# Mutations in a minibinder against a Listeria DUF1433 protein

The target is a DUF1433 domain-containing protein from Listeria.

Target sequence: MKENDEAKSPTKQEQELITANKEDIELLLRHDFNDIDQVTLTDVEKTPMGYFINGYANGDKELSFSASITNEKFDGSLGLSDKFDSLLKADAGKSLSEIKKERNIK

Starting binder: NIVERIERDFRELVRMFEEVKRKREVREFEELLRKIDNLLSEIKRAGRDIEESRIFNRIMFDLLEMYREIKELMQ

Here is the predicted structure of the unmutated complex.
Amino acid sequence: MKENDEAKSPTKQEQELITANKEDIELLLRHDFNDIDQVTLTDVEKTPMGYFINGYANGDKELSFSASITNEKFDGSLGLSDKFDSLLKADAGKSLSEIKKERNIK
Amino acid sequence: NIVERIERDFRELVRMFEEVKRKREVREFEELLRKIDNLLSEIKRAGRDIEESRIFNRIMFDLLEMYREIKELMQ
């Protein structure tokens, strides 16, 4: 049973979740969106249904996103700000698994 | 159609949030949080093509912003 579900500050466990998933999150973002230089993951948000890792790109907090986590792994689902959505590539839409397969990752 | 239903449910949540902000009733905030969480879950389960994904990505972002704002207002 988790005792501090209401805490906003990143815990050690939340930082570990960020670190474990950063590569997969960056892979999907760079694959599907134009002009992604750096990706900053800022915090973990918890709802009763699950965890989200929040972040932004290129030092621009208007390029904001939330990455959905299922069973401690980025599941490929994203919340995107309007500005971030505008960077979508014309050929986007492959799943994270398909992208990894094409690039011989794993 | 699932996209139309999710879009309709989202618009209703936005409308309810504006109403509840005006009244500032804690029980209504808690009900909104449950509804937001349920819609987030539904979006994650929905199968979709690329155009539907754009819609759902935007809705998911806005739902999370609303969730955070409600939590702040309840403090």

All structures and effects on binding are computed estimates, and none has been measured.

Round 1. The starting binder, as the first working design, receives R54I+N57Y+R58H in helix 3. R54 and R58 form salt bridges with target D85 and D82, respectively, and N57 lies against target L78 and L80. Together the mutations produce a large predicted loss in binding. Y57 reaches target D32 and F33, and H58 hydrogen-bonds to target D85, but these contacts may not compensate for the missing salt bridges.

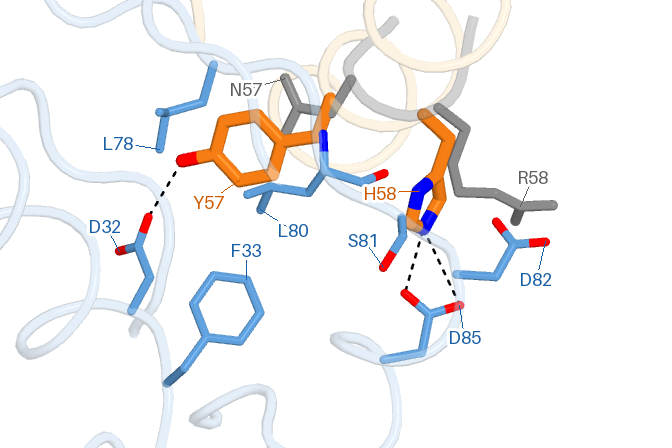
N57Y and R58H near target D32, F33, L80 and D85, with old side chains gray, new ones orange and target residues blue. Here and below, any dashes link polar atoms that lie close in one sampled model; some don't hold up in repeat predictions, and the text doesn't count them.

Round 2. R48K+L64A+R68H alters a loop residue that grazes target S77, a leucine resting on target F52, and an arginine paired with target E45. On the model's reading, this is a loss for binding. A64 still touches target F52 and H68 hydrogen-bonds to target E45. Alanine may be too small to fill the space at position 64, although its effect is not isolated.

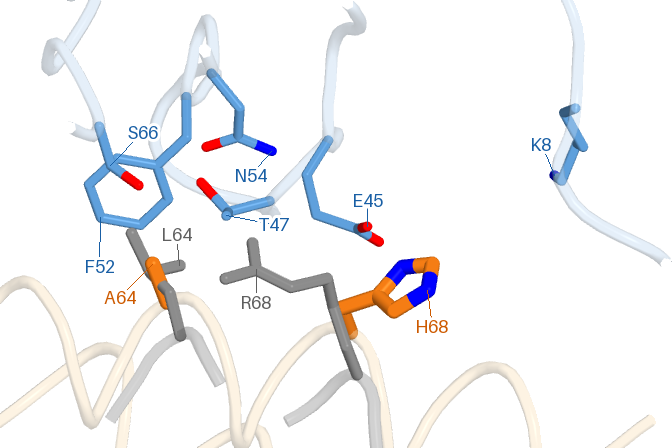
L64A and R68H near target E45, T47 and F52.

Round 3. R54M+R58E+L64M replaces the arginines paired with target D85 and D82 and the leucine on target F52. No net effect on affinity is expected, and the working design stands. M54 lies against target F33, D85 and L88, while M64 spreads to target E45 and S66. This wider packing may offset the lost salt bridges and the repulsion between E58 and target D85. Those bridges therefore appear dispensable in some combinations.

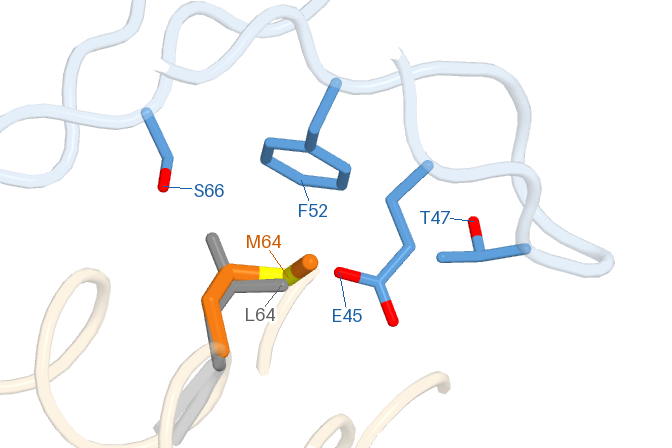
L64M near target E45, F52 and S66.

Round 4. The binder is altered by L40M+K44E+Y67A. In helix 2, L40 touches target M49, while K44 pairs with target D75 and hydrogen-bonds to target S68 and T70. Y67, in helix 3, rests on target T47. The modelled grip loosens greatly, and no reliable binding position emerges. Placing glutamate opposite an aspartate and removing the tyrosine ring are both plausible causes.

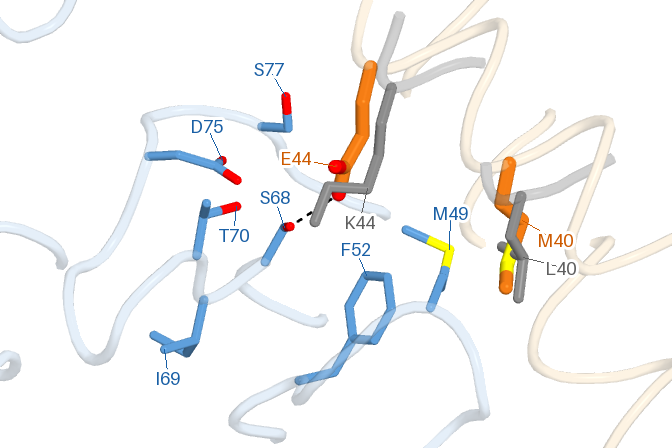
K44E and L40M near target M49, S68, T70 and D75.

Round 5. N57I+M60L+F61L changes the middle of helix 3. N57 makes a backbone hydrogen bond to target L80, M60 covers target F52, L78 and G79, and F61 lies across target S64, F65 and G79 to S81. The variant is predicted to bind less avidly than the working design. It docks differently, with I57 and L60 making no stable contact and L61 meeting target M49. Hydrophobicity alone seems insufficient here, and shape probably matters.

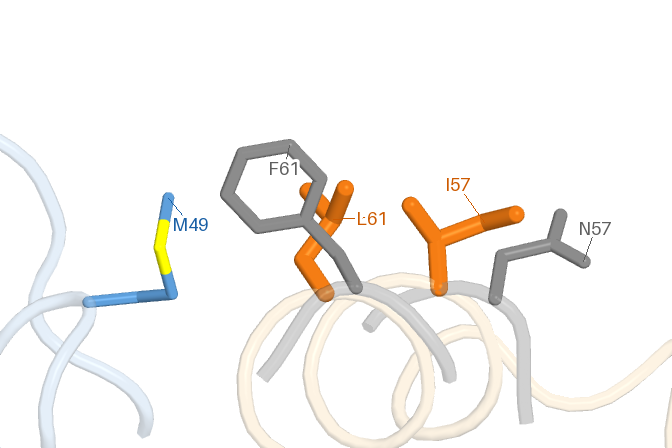
F61L and N57I near target M49, with the two binders superimposed.

Round 6. D37N+M60F+Y67S replaces the helix 2 aspartate that hydrogen-bonds to target T47 and the backbone of target M49, the methionine over target F52, and the tyrosine on target T47. In the prediction, the change hurts considerably. F60 keeps the methionine's partners, but N37 retains only target P48 and S67 makes no lasting contact. Uncovering target T47 may account for the decline.

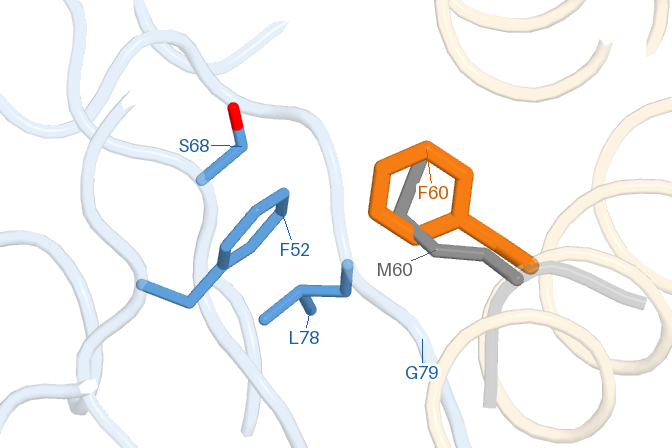
M60F near target F52, L78 and G79.

Round 7. L40V+R58K+Y67L shortens the side chains that meet target M49, D82 and T47, respectively. The combination produces a large loss in computed binding. Each new residue keeps its partner, so the contacts explain little, although D37 loses its hydrogen bond to target T47 and K44 no longer touches target M49. Leucine may be a poor substitute for the broad tyrosine ring.

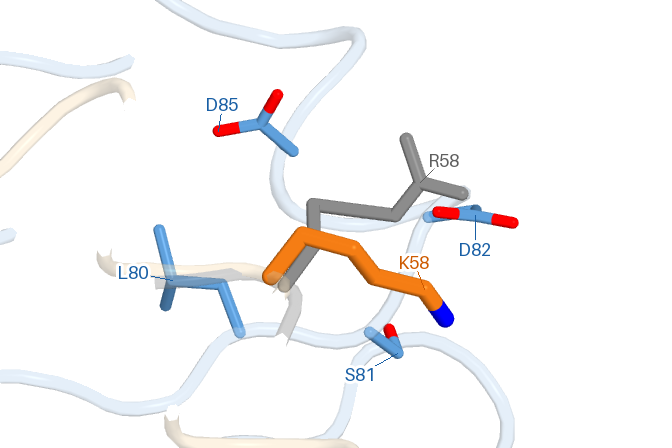
R58K near target D82 and D85.

Round 8. S41R+R48L+L64Q changes two residues that only brush target M49 and S77, along with the leucine on target F52. By the model's estimate, this is a major loss for binding. The complex is too uncertain to assign contacts. A polar amide may suit the aromatic face of target F52 poorly, or the bulky R41 may crowd the interface.

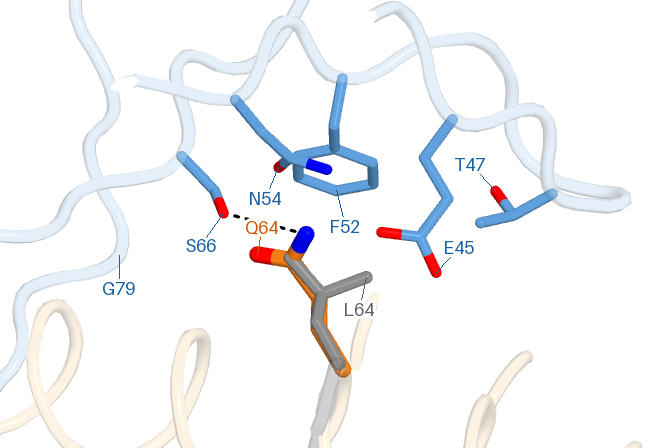
L64Q near target T47, F52 and S66.

Round 9. D37E+R48Y+Y67T changes both residues that contact target T47, plus the loop arginine near target S77. The expected effect on affinity is strongly detrimental. Y48 gains a hydrogen bond to target S77, but E37 touches only target P48 and T67 falls out of contact. As in round 6, leaving target T47 uncovered is a possible cause.

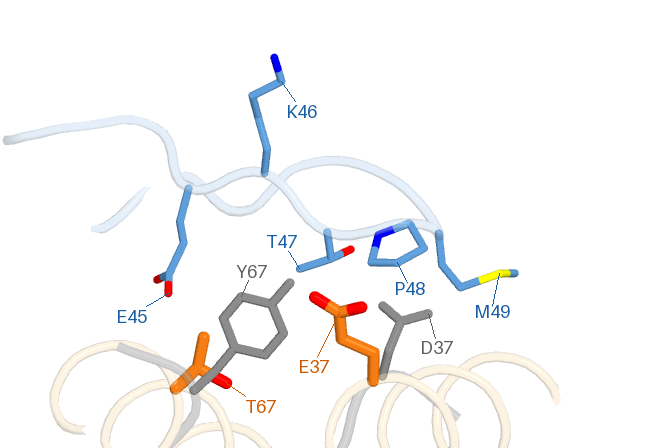
D37E and Y67T near target T47, P48 and M49.

Round 10. D37N+K44G+R54F removes the charges from the binder residues that engage target T47, D75 and D85, respectively. The predicted grip is much weaker, and the model cannot place the binder with confidence. Glycine eliminates the lysine's polar contacts and tends to destabilize helices, which makes it a likely contributor, though the three effects cannot be separated.

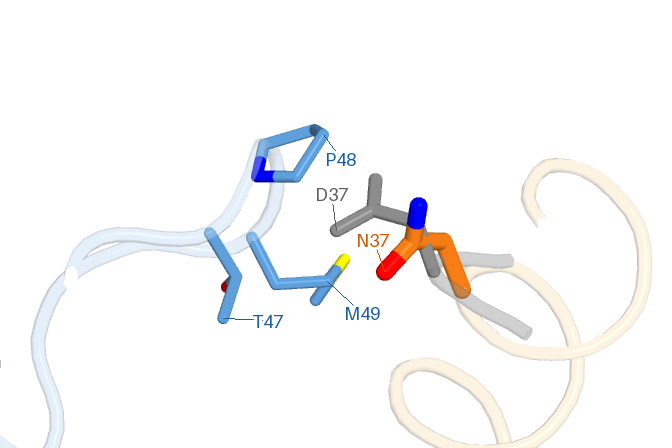
D37N near target T47, P48 and M49.

Round 11. I50M+F61V+Y67W alters the isoleucine against target L88 and A92, the phenylalanine over target F65 and G79, and the tyrosine on target T47. The variant is predicted to bind far less avidly than the working design, with no dependable docking arrangement. Valine probably cannot cover the flat surface that a glycine offers to a ring, and tryptophan may be too large at position 67.

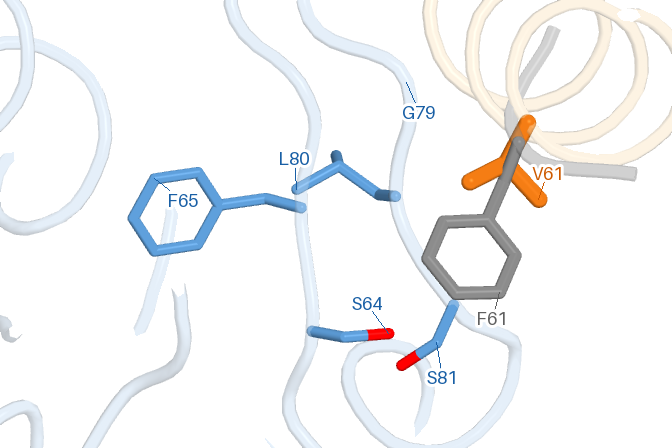
F61V near target S64, F65, G79 and S81.

Round 12. K23R+D37L+L64V changes a helix 1 lysine with no stable target contact, the aspartate hydrogen-bonded to target T47 and M49, and the leucine on target F52. In the prediction, the change helps, and the variant becomes the working design. L37 packs against target T47, P48 and M49, V64 touches target F52 and S66, and R23 remains out of contact. Y67 also reaches target E45, and R68 pairs with target D43. The loop around target P48 seems to accept nonpolar packing in place of hydrogen bonds, although no single mutation can be credited.

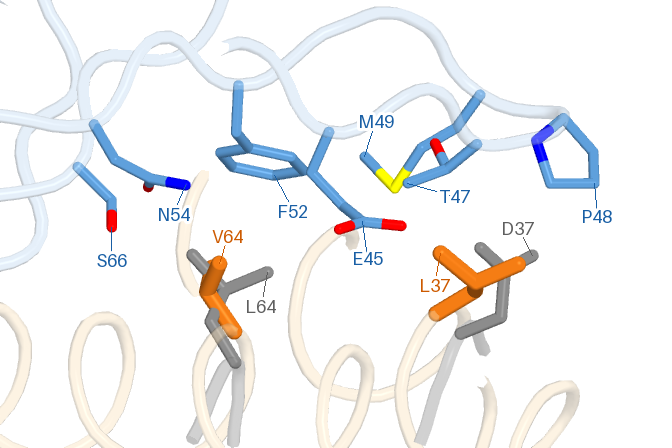
D37L and L64V near target T47, P48, M49, F52 and S66.

Round 13. L40I+R58K+E72R is introduced into the new working design, where L40 touches target M49 and F52, R58 pairs with target D82, and E72 has no lasting contact. It produces a predicted gain in binding and is carried forward. I40 touches only target F52, which M60 now contacts as well. K58 rests on target D82 and pairs with target D85, while R72 stays clear. Better packing around target F52 or greater positive charge may contribute. R58K also appears in round 7, so its effect depends on context or is outweighed by accompanying mutations.

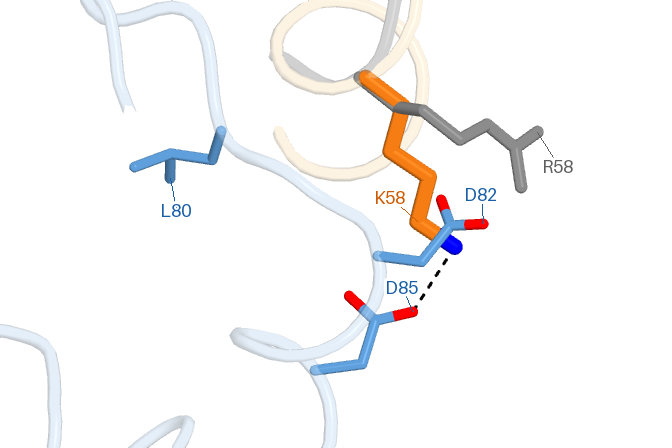
R58K near target L80, D82 and D85.

Round 14. R54L+N57T+R68E replaces the arginines paired with target D85 and D43 and the asparagine against target L80. As modelled, this is a severe loss for binding, and the binder has no well-defined position. E68 would bring negative charge toward target D43 and E45, so repulsion is a reasonable inference. Threonine is also unfavorable within a helix.

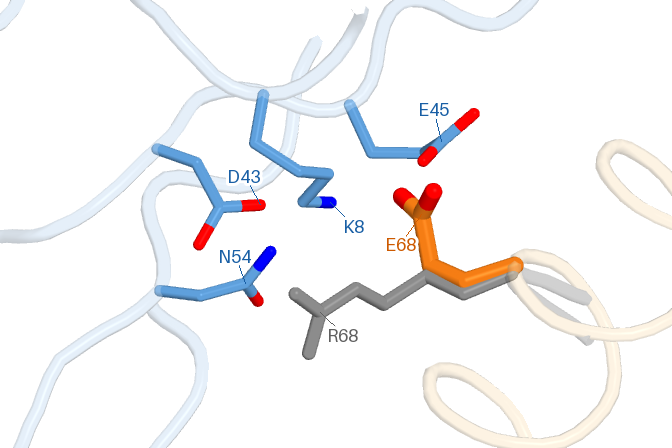
R68E near target D43, E45 and N54, with the two designs superimposed.

Round 15. M60W+Y67S+R68Y changes the methionine over target F52, L78 and G79, the tyrosine on target E45 and T47, and the arginine paired with target D43. The expected effect on affinity is highly detrimental. The binder adopts another orientation, with W60 on target E45 and T47, Y68 near target M49 and G50, and S67 out of contact. Tryptophan may not fit the methionine's site, and serine again removes the tyrosine's packing.

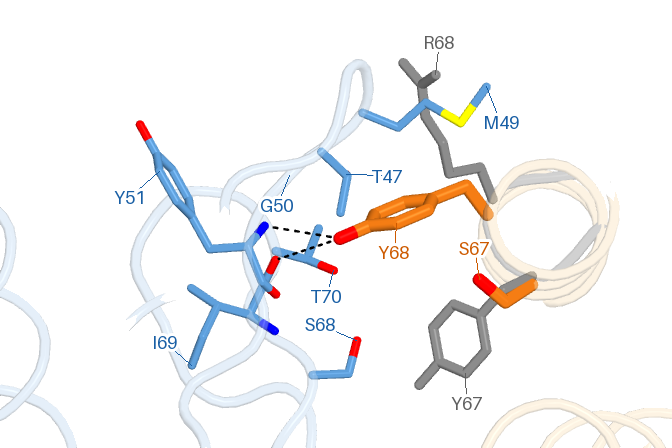
R68Y and Y67S near target T47, M49, G50 and Y51, with the two binders superimposed.

Round 16. The binder is altered by I50R+R68A+K71R. I50 touches target A92, R68 pairs with target D43, and K71 skims target E45 and K46. The computed grip stays about as it was, and the mutations are not retained. R50 hydrogen-bonds to the backbone of target K89 and A90, while A68 and R71 only graze target E45. Either the new bonds compensate for the lost salt bridge, or that bridge contributes little.

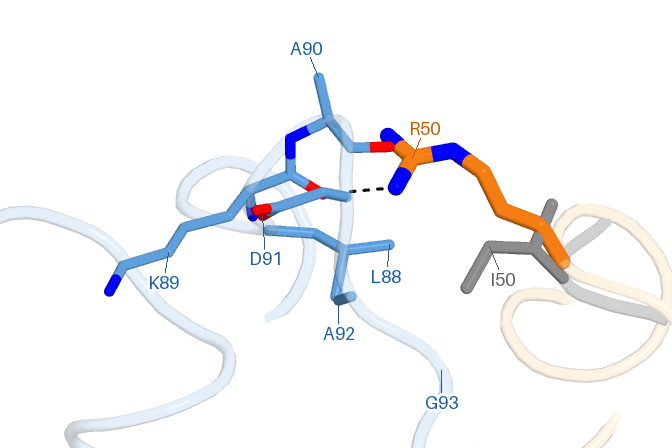
I50R near target L88, K89, A90 and A92.

Round 17. M60Y+F61I+Y67F alters the two residues covering target G79 and its neighbors, and the tyrosine on target E45 and T47. The variant is predicted to bind much less avidly than the working design, and its placement is unreliable. As in rounds 5 and 11, an aliphatic residue at position 61 accompanies a decline, which suggests that the ring matters. The added bulk at 60 and the missing hydroxyl at 67 may also contribute.

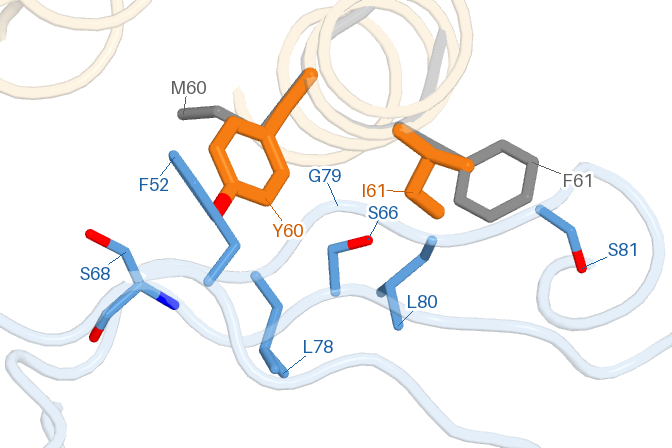
F61I and M60Y near target F52, G79 and L80, with the two designs superimposed.

Round 18. I40L+N57R+V64L restores the original leucines at two positions touching target F52 and replaces the asparagine against target L80. In the prediction, the change hurts. R57 keeps the backbone hydrogen bond and adds a salt bridge to target D32. However, L40 shifts to target M49, L64 no longer reaches target S66, and M60 leaves target F52. Poorer packing around that ring may outweigh the new charge pair.

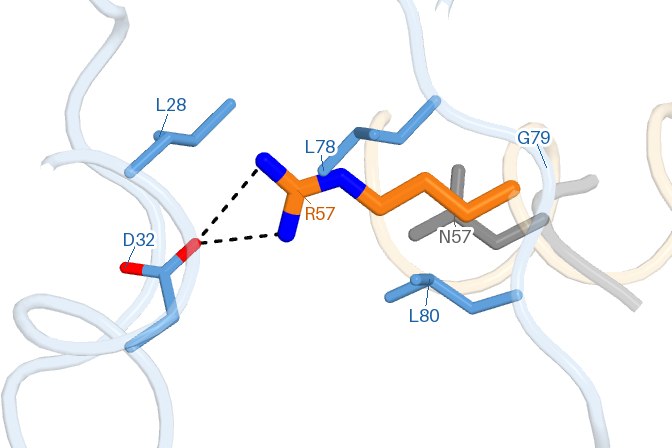
N57R near target D32, L78 and L80.

The best design overall comes from round 13 and carries K23R+D37L+L40I+R58K+L64V+E72R. It is predicted to bind better than the starting binder, with a confidently modelled interface.

Final binder: NIVERIERDFRELVRMFEEVKRRREVREFEELLRKILNLISEIKRAGRDIEESRIFNKIMFDLVEMYREIKRLMQ

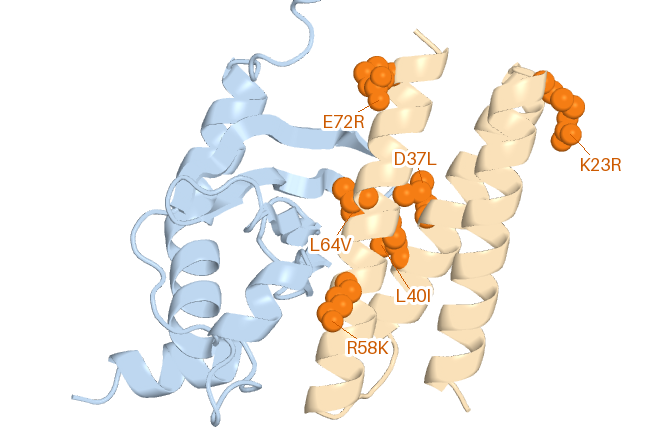
The final complex, with the target pale blue, the binder pale orange and side chains that differ from the start as orange spheres.

The predictions favor a close-fitting, mostly nonpolar center, although every position is tested only in combination. Binder I40, M60 and V64 surround target F52, F61 lays its ring over target F65 and G79, and L37 covers target T47 to M49. Y67 packs against target E45 and T47, and N57 sits against target L80. Every variant that replaces N57, M60, F61 or Y67 is predicted to bind less well, so these are the residues to preserve.

Around this center, the predictions favor positive side chains facing the target's acidic residues: K44 at target D75, R54 and K58 at target D85, and R68 at target D43. K44 is replaced only in variants with large predicted losses, whereas positions 50, 54, 58 and 68 tolerate some changes. Choices to avoid are glutamate at 44 or 68, glycine at 44, asparagine or glutamate at 37, bulky rings at 60, aliphatic residues at 61, and alanine or glutamine at 64.